# Substitutions in a helical minibinder against an AbrB/MazE/SpoVT family protein

The binder covers a surface of strands, loops and a short stretch of helix, where leucines, a methionine and a proline lie among lysines and arginines. This surface belongs to an AbrB/MazE/SpoVT family DNA-binding domain-containing protein from a Nitrososphaerota archaeon.

Target sequence: MTNEVLLETTVLSRGERTTVPQRVKELLKLRSTPGKLTKLLWTQEGDEIVVTRGTPQSSFMKTLLSSDGTAAVPKHVREALKLKWTPDKAERILWIQKGNKIIVARYTEVESHILA

Starting binder, 90 residues: HKMTREELIEKIIDITKKEDKLEGILFNIDQIEEELKKAKHEAESAGDKKEAKKVNKKLEKAQDLYGAINDIYVEYSIELGEAKQALKAL

Modelled complex:
Amino acid sequence: MTNEVLLETTVLSRGERTTVPQRVKELLKLRSTPGKLTKLLWTQEGDEIVVTRGTPQSSFMKTLLSSDGTAAVPKHVREALKLKWTPDKAERILWIQKGNKIIVARYTEVESHILA
Amino acid sequence: HKMTREELIEKIIDITKKEDKLEGILFNIDQIEEELKKAKHEAESAGDKKEAKKVNKKLEKAQDLYGAINDIYVEYSIELGEAKQALKAL
């Protein structure tokens, strides 16, 4: 049985972005480089959305870690997790450590059952 | 129509150029957002609510543009991955 640890919840913000938790940045060893934004790689492994550090050679769903510590959530990921930003609704994202992987999921009362 | 090796290589080069251009645009918008956040903070600190509101509208437009450009950027990264996989299959 693989251990799963809830690291943090964040909100989907204007511009389809969410804060990348500090603990996730530490686990993925993300750093700001002057003149260049670090890349995140988003992959779907079965029913799970996995986030890893991107490289210059990465191709699939990659986004940039912005100066304010946020990252855009790819449209495909937003669709898979049923995430939509509106001015009056702050949908939430769970950041979960599962072994050596970082998983993201939609926060709902039902989906919070995947943690314990 | 099945693409030749040469056609796939040219597609990969083309997509890479487009992706790099969009990445530069996203970097520039990120810098503009930081400048607008500073201007908003300065206007708020000065008690200039009219200027703060004006700057905040510009910030919101930049954030919306960032999101729209990012969706296009991600589509190119998907196309790039598919083209690379197709080339390996030859």

All structures here are predicted, and every verdict on binding is computed from their interfaces rather than measured.

Two binder helices meet the target. On helix 1, Glu19 and Glu23 form salt bridges with target Lys62 and Lys39, respectively. Helix 2 runs from target Arg14, past Met61 and Pro74, to Gln57. Each round makes substitutions in the incumbent, the best design so far, and is judged against it.

1. E23W/Y66E/V74I is expected to hurt badly. In the incumbent, binder Glu23 pairs with target Lys39, binder Tyr66 rests against target Arg17, and binder Val74 touches target Met61 and Pro74. The variant cannot be placed reliably on the target, so its contacts are unknown and no single substitution can be blamed.

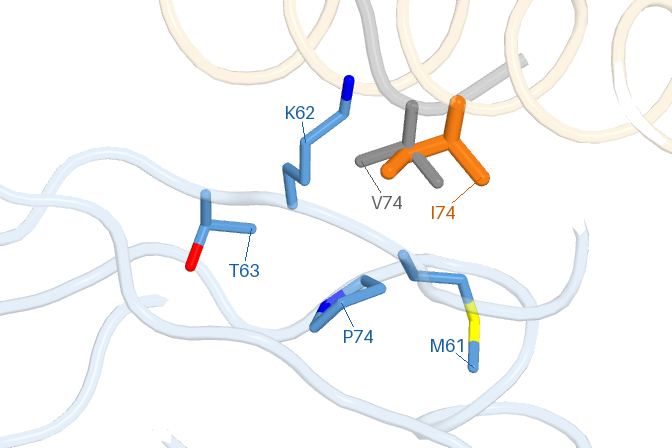
V74I near target Met61, Lys62 and Pro74, with the old side chain gray, the new one orange and target residues blue. These views use one predicted model apiece and draw its polar contacts as dashes; the discussion ignores those that don't recur across predictions.

2. E23Q/F27N/V74F is also expected to hurt greatly. The binder gives up the charge facing target Lys39 and the ring lying against target Gly35 and Leu37, while position 74 becomes much bulkier. Lost contacts or crowding could be responsible, but no dependable pose emerges to distinguish them.

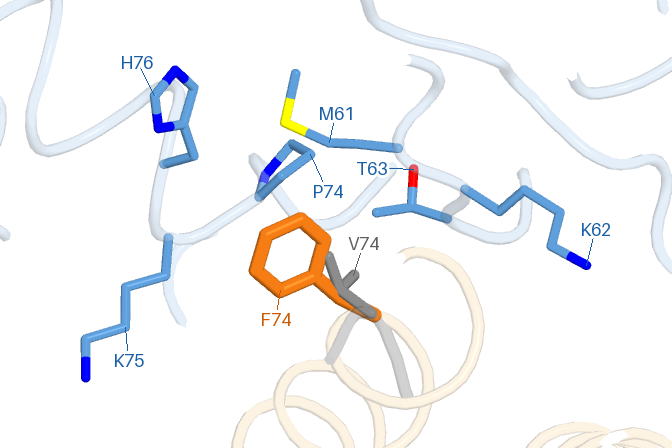
V74F beside target Met61, Pro74, Lys75 and His76.

3. E60Y/V74S is expected to make little difference. Binder Tyr60 still leans on target Arg14, without the glutamate's salt bridge. Binder Ser74 trades valine's nonpolar contacts for a hydrogen bond to the backbone of target Lys62, suggesting that a small polar residue can serve here. The starting design remains the incumbent.

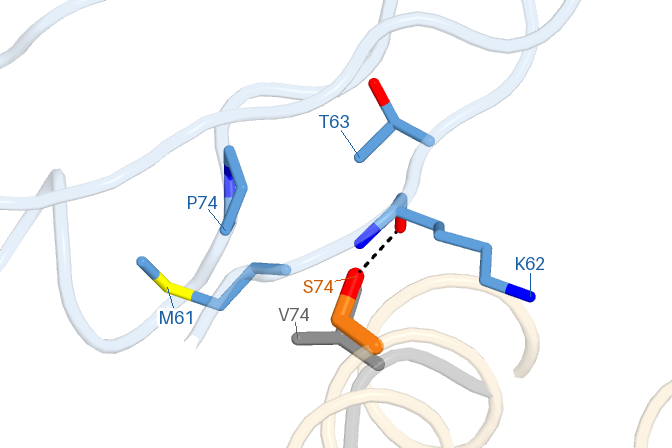
V74S with target Met61, Lys62, Thr63 and Pro74.

4. E34V/Y66W is expected to help, and becomes the incumbent. Val34 on helix 1 removes a negative charge that sat close to target Asp68. On helix 2, Trp66 loses tyrosine's hydrogen bond to target Ser66 but spreads across target Arg17, Leu37, Leu64 and Ser66. Less repulsion and broader packing are both plausible causes, and this round cannot separate them.

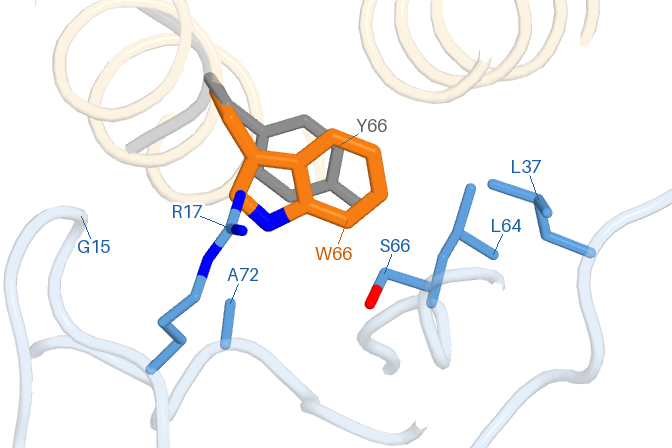
Y66W among target Arg17, Leu37, Leu64 and Ser66.

5. With F27Y/Q85M, predicted binding stays about level, and neither substitution is kept. Binder Tyr27 covers target Gly35 and Leu37 just as phenylalanine did. Binder position 85 had no lasting contact, and methionine there only grazes target Ser58 and Ser59.

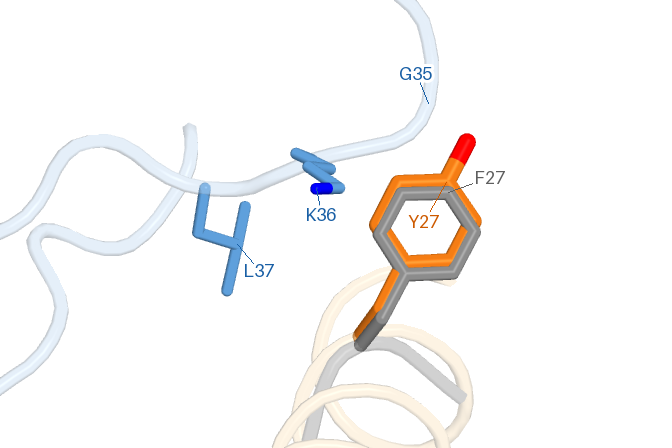
F27Y against target Gly35, Lys36 and Leu37.

6. F27Y/N70S is expected to help, and both substitutions are carried forward. Binder Tyr27 again keeps the loop contacts of phenylalanine, while Ser70 only brushes target Ala72, against which asparagine had packed. Comparison with round 5 points toward the smaller residue at 70, although it is never tested alone and the contacts do not explain the gain.

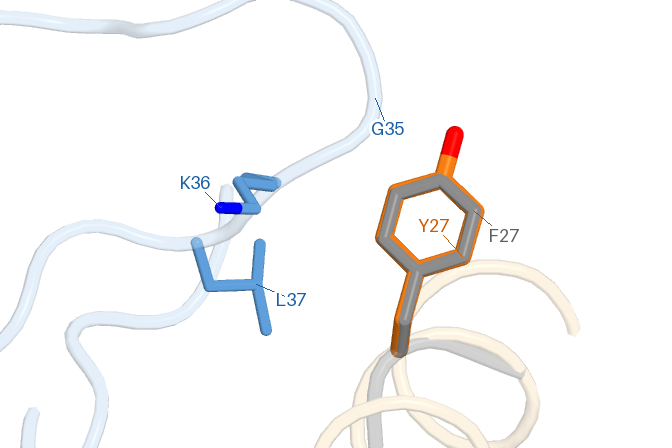
F27Y beside the target loop residues Gly35, Lys36 and Leu37.

7. E19R/E23R/Y73E is expected to hurt severely. Arginines replace the two binder acids that paired with target Lys62 and Lys39, and glutamate replaces a ring that lay across target Lys62, Thr63 and Leu64. Repulsion from the lysines is a reasonable guess, but the variant yields no trustworthy pose.

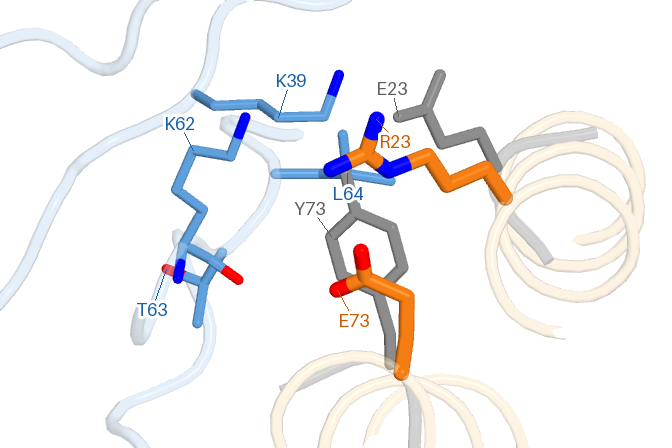
E23R and Y73E with target Lys39, Lys62, Thr63 and Leu64.

8. G24E/D64E/D71Q is expected to help, making it the new incumbent. Binder position 24 makes no stable contact before or after. The longer Glu64 keeps the salt bridge to target Arg14 and adds packing against it. Binder Gln71 exchanges a salt bridge with target Arg78 for hydrogen bonds to the backbone of target Val73 and Lys75, plus contact with Pro74 between them. An amide can both donate and accept hydrogen bonds, which may suit this backbone, though the credit belongs to the set.

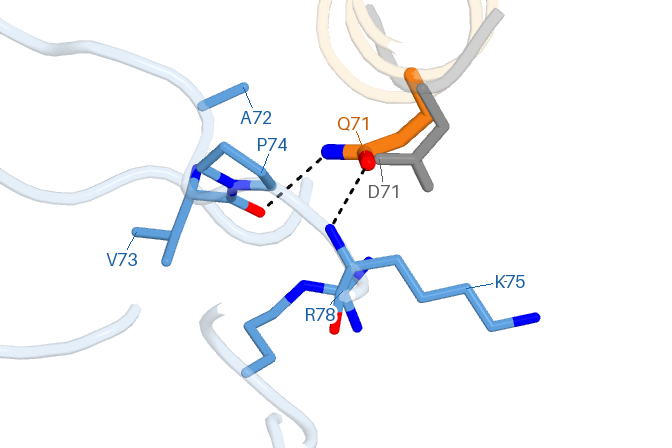
D71Q alongside target Val73, Pro74, Lys75 and Arg78.

9. No real change is expected from E60M/Q85T, so the incumbent stays. Binder Met60 lies against target Arg14 without a salt bridge, and Thr85 loses a faint contact with target Gln57. As in round 3, the charge at binder position 60 looks dispensable, perhaps because the acid at 64 pairs with the same arginine.

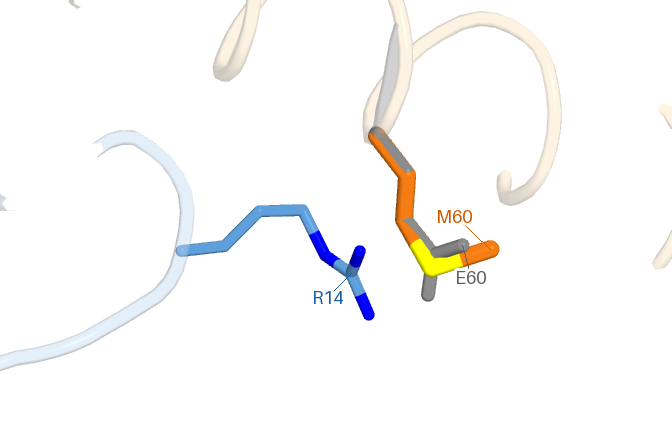
E60M next to target Arg14.

10. E23R/L80I is expected to hurt. Binder Arg23 packs against target Lys36, Lys39 and Leu64 and hydrogen bonds to the backbone of target Leu37, but it puts a positive charge near both lysines where there had been a salt bridge to one. Binder Ile80 loses only a marginal contact with target Lys62. The likely lesson is that added contacts need not repay a charge mismatch.

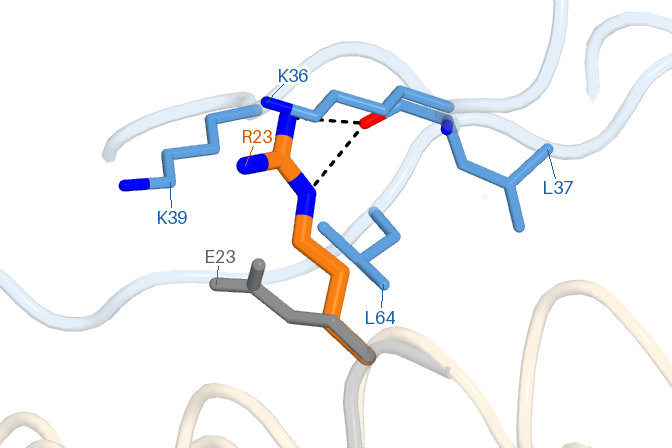
E23R among target Lys36, Leu37, Lys39 and Leu64.

11. E23Q/E64M/G67Y is expected to hurt a great deal. Binder Gln23 still touches target Leu64 but loses the salt bridge to target Lys39. Met64 and the unchanged Glu60 of the binder both let go of target Arg14. Binder Tyr67, far larger than glycine, reaches target Gly15, Glu16 and Arg78, yet these gains apparently cannot offset the lost charge pairs.

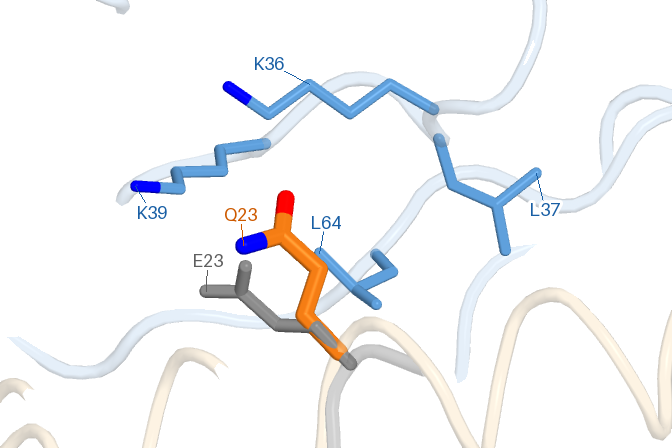
E23Q facing target Lys36, Leu37, Lys39 and Leu64.

12. E23D/Q63W/Y73Q is predicted to be roughly neutral and is not adopted. Binder Asp23 pairs with target Lys62 instead of Lys39, while binder Glu19 loses its own bridge to Lys62. Binder Trp63 gains packing on target Arg14, and Gln73 only skims the strand that tyrosine covered. Gains and losses may cancel.

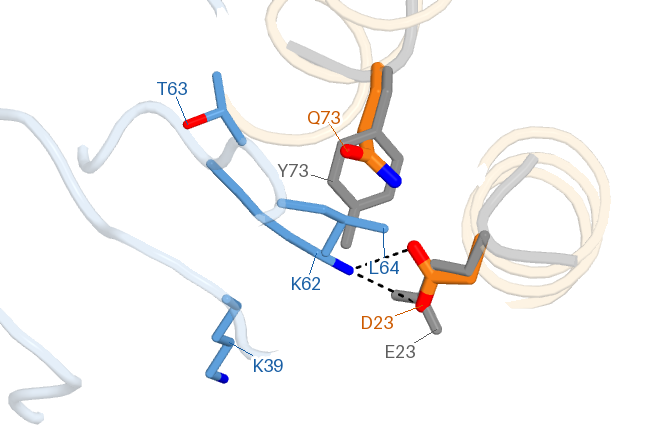
Y73Q and E23D near target Lys39, Lys62, Thr63 and Leu64.

13. V34Q/Q71I is expected to hurt sharply. Binder Gln34 gains a hydrogen bond to target Ser67, which valine hardly reached. The side chain of binder Ile71 cannot hydrogen bond to the backbone of target Val73 and Lys75, and makes only glancing contacts there. That loss seems the likelier cause.

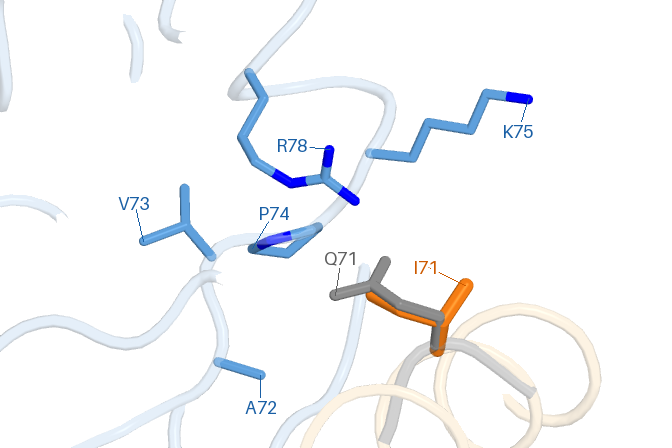
Q71I beside target Val73, Pro74, Lys75 and Arg78.

14. For E19K/I78L, the expected harm is large. Binder Glu19 had paired with target Lys62, and binder Ile78 had rested on target Met61. Reversing a charge is chemically more drastic than swapping isoleucine for its isomer, but without a credible pose for the variant, either could contribute.

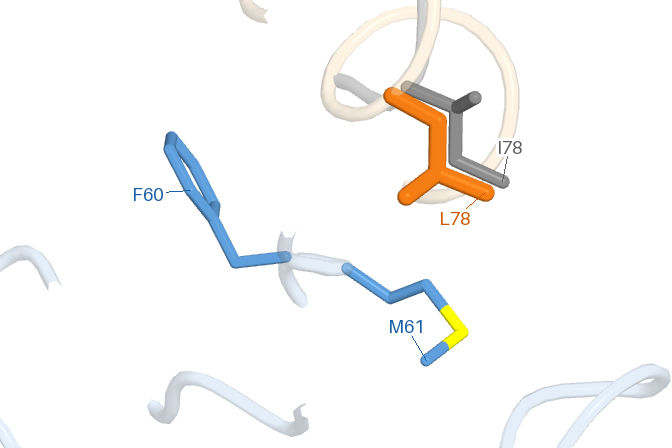
I78L near target Phe60 and Met61, with the variant laid onto the earlier design's pose.

15. E19R/Y27L/E64H is expected to hurt heavily. Binder Arg19 sits near target Lys62, turning an attraction into a meeting of like charges, and binder His64 loses the glutamate's hold on target Arg14. Binder Leu27 preserves the contacts with target Gly35 and Leu37, so suspicion falls mainly on the two lost acids.

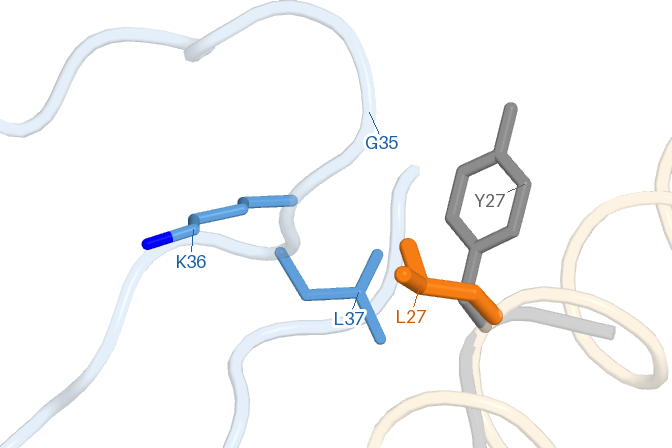
Y27L against target Gly35, Lys36 and Leu37.

16. E33K/Q63L/Q71M is expected to do considerable harm. Binder Lys33 swaps a salt bridge with target Arg17 for a hydrogen bond to target Ser66, while binder Leu63 settles against that arginine. Binder Met71 touches target Pro74 and Lys75 but lacks glutamine's backbone hydrogen bonds. Packing appears a poor replacement for these polar interactions.

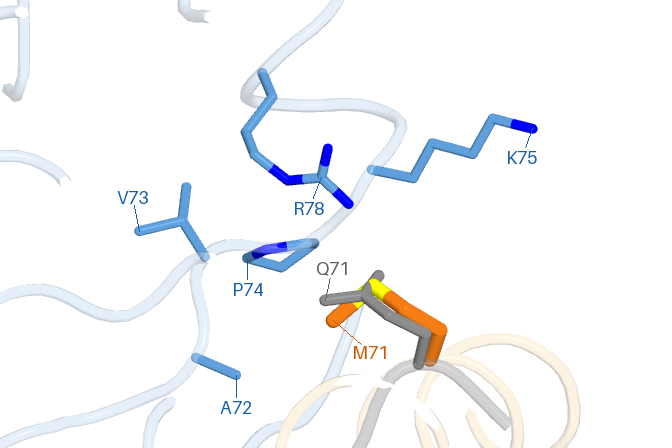
Q71M with target Val73, Pro74, Lys75 and Arg78.

17. Q71L/Y73S is expected to hurt by a wide margin. Binder Leu71 contacts target Glu16 and Ala72 instead of bonding to the backbone, and binder Ser73 loses the ring's contacts with target Lys62, Thr63 and Leu64. Since losing that ring is tolerated in round 12, position 71 is the stronger suspect, although serine may also be too short.

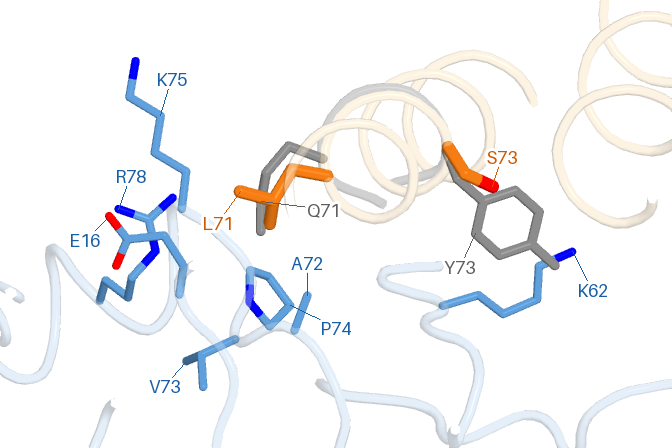
Q71L and Y73S with target Glu16, Lys62, Ala72, Val73 and Lys75.

The best design overall is the incumbent from round 8, carrying G24E/F27Y/E34V/D64E/Y66W/N70S/D71Q. It is predicted to bind far better than the starting design, and its interface is modelled with confidence.

Final sequence: HKMTREELIEKIIDITKKEDKLEEILYNIDQIEVELKKAKHEAESAGDKKEAKKVNKKLEKAQELWGAISQIYVEYSIELGEAKQALKAL

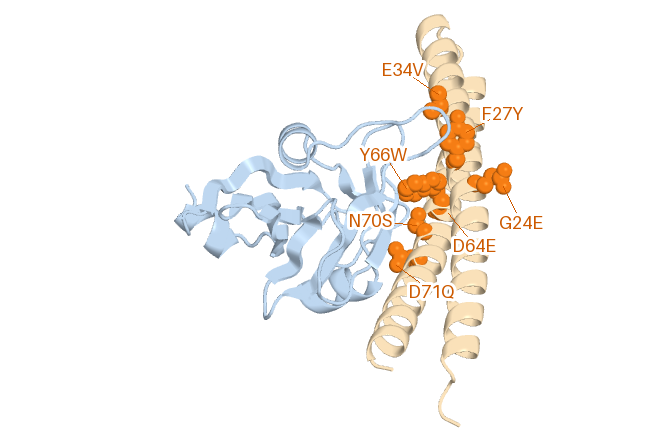
The final complex, with the target pale blue, the binder pale orange and the side chains that differ from the start as orange spheres.

The predictions favor a binder that meets this target's positive charges with acids: Glu19 for target Lys62, Glu23 for target Lys39, Glu33 for target Arg17 and Glu64 for target Arg14. Aspartate is tolerated at binder position 23 in one combination, and the acid at 60 appears optional. At binder position 71 they favor glutamine, whose amide bonds to the target backbone, while the untested binder Asp30 hydrogen bonds to target Ser67.

For packing, the favored design places Trp66 over target Arg17 and Leu64, an aromatic ring at 27 against target Gly35 and Leu37, Leu26 and Tyr73 against target Leu64, and Val74 and Ile78 against target Met61. It has small, uncharged residues at binder positions 34 and 70.

The predictions disfavor binders with positive charges at 19 or 23, no acid at 64, or a nonpolar side chain at 71, and possibly those with extra bulk at 74. Because every round combines substitutions, these preferences are inferences, firmest where the same pattern recurs with different partners.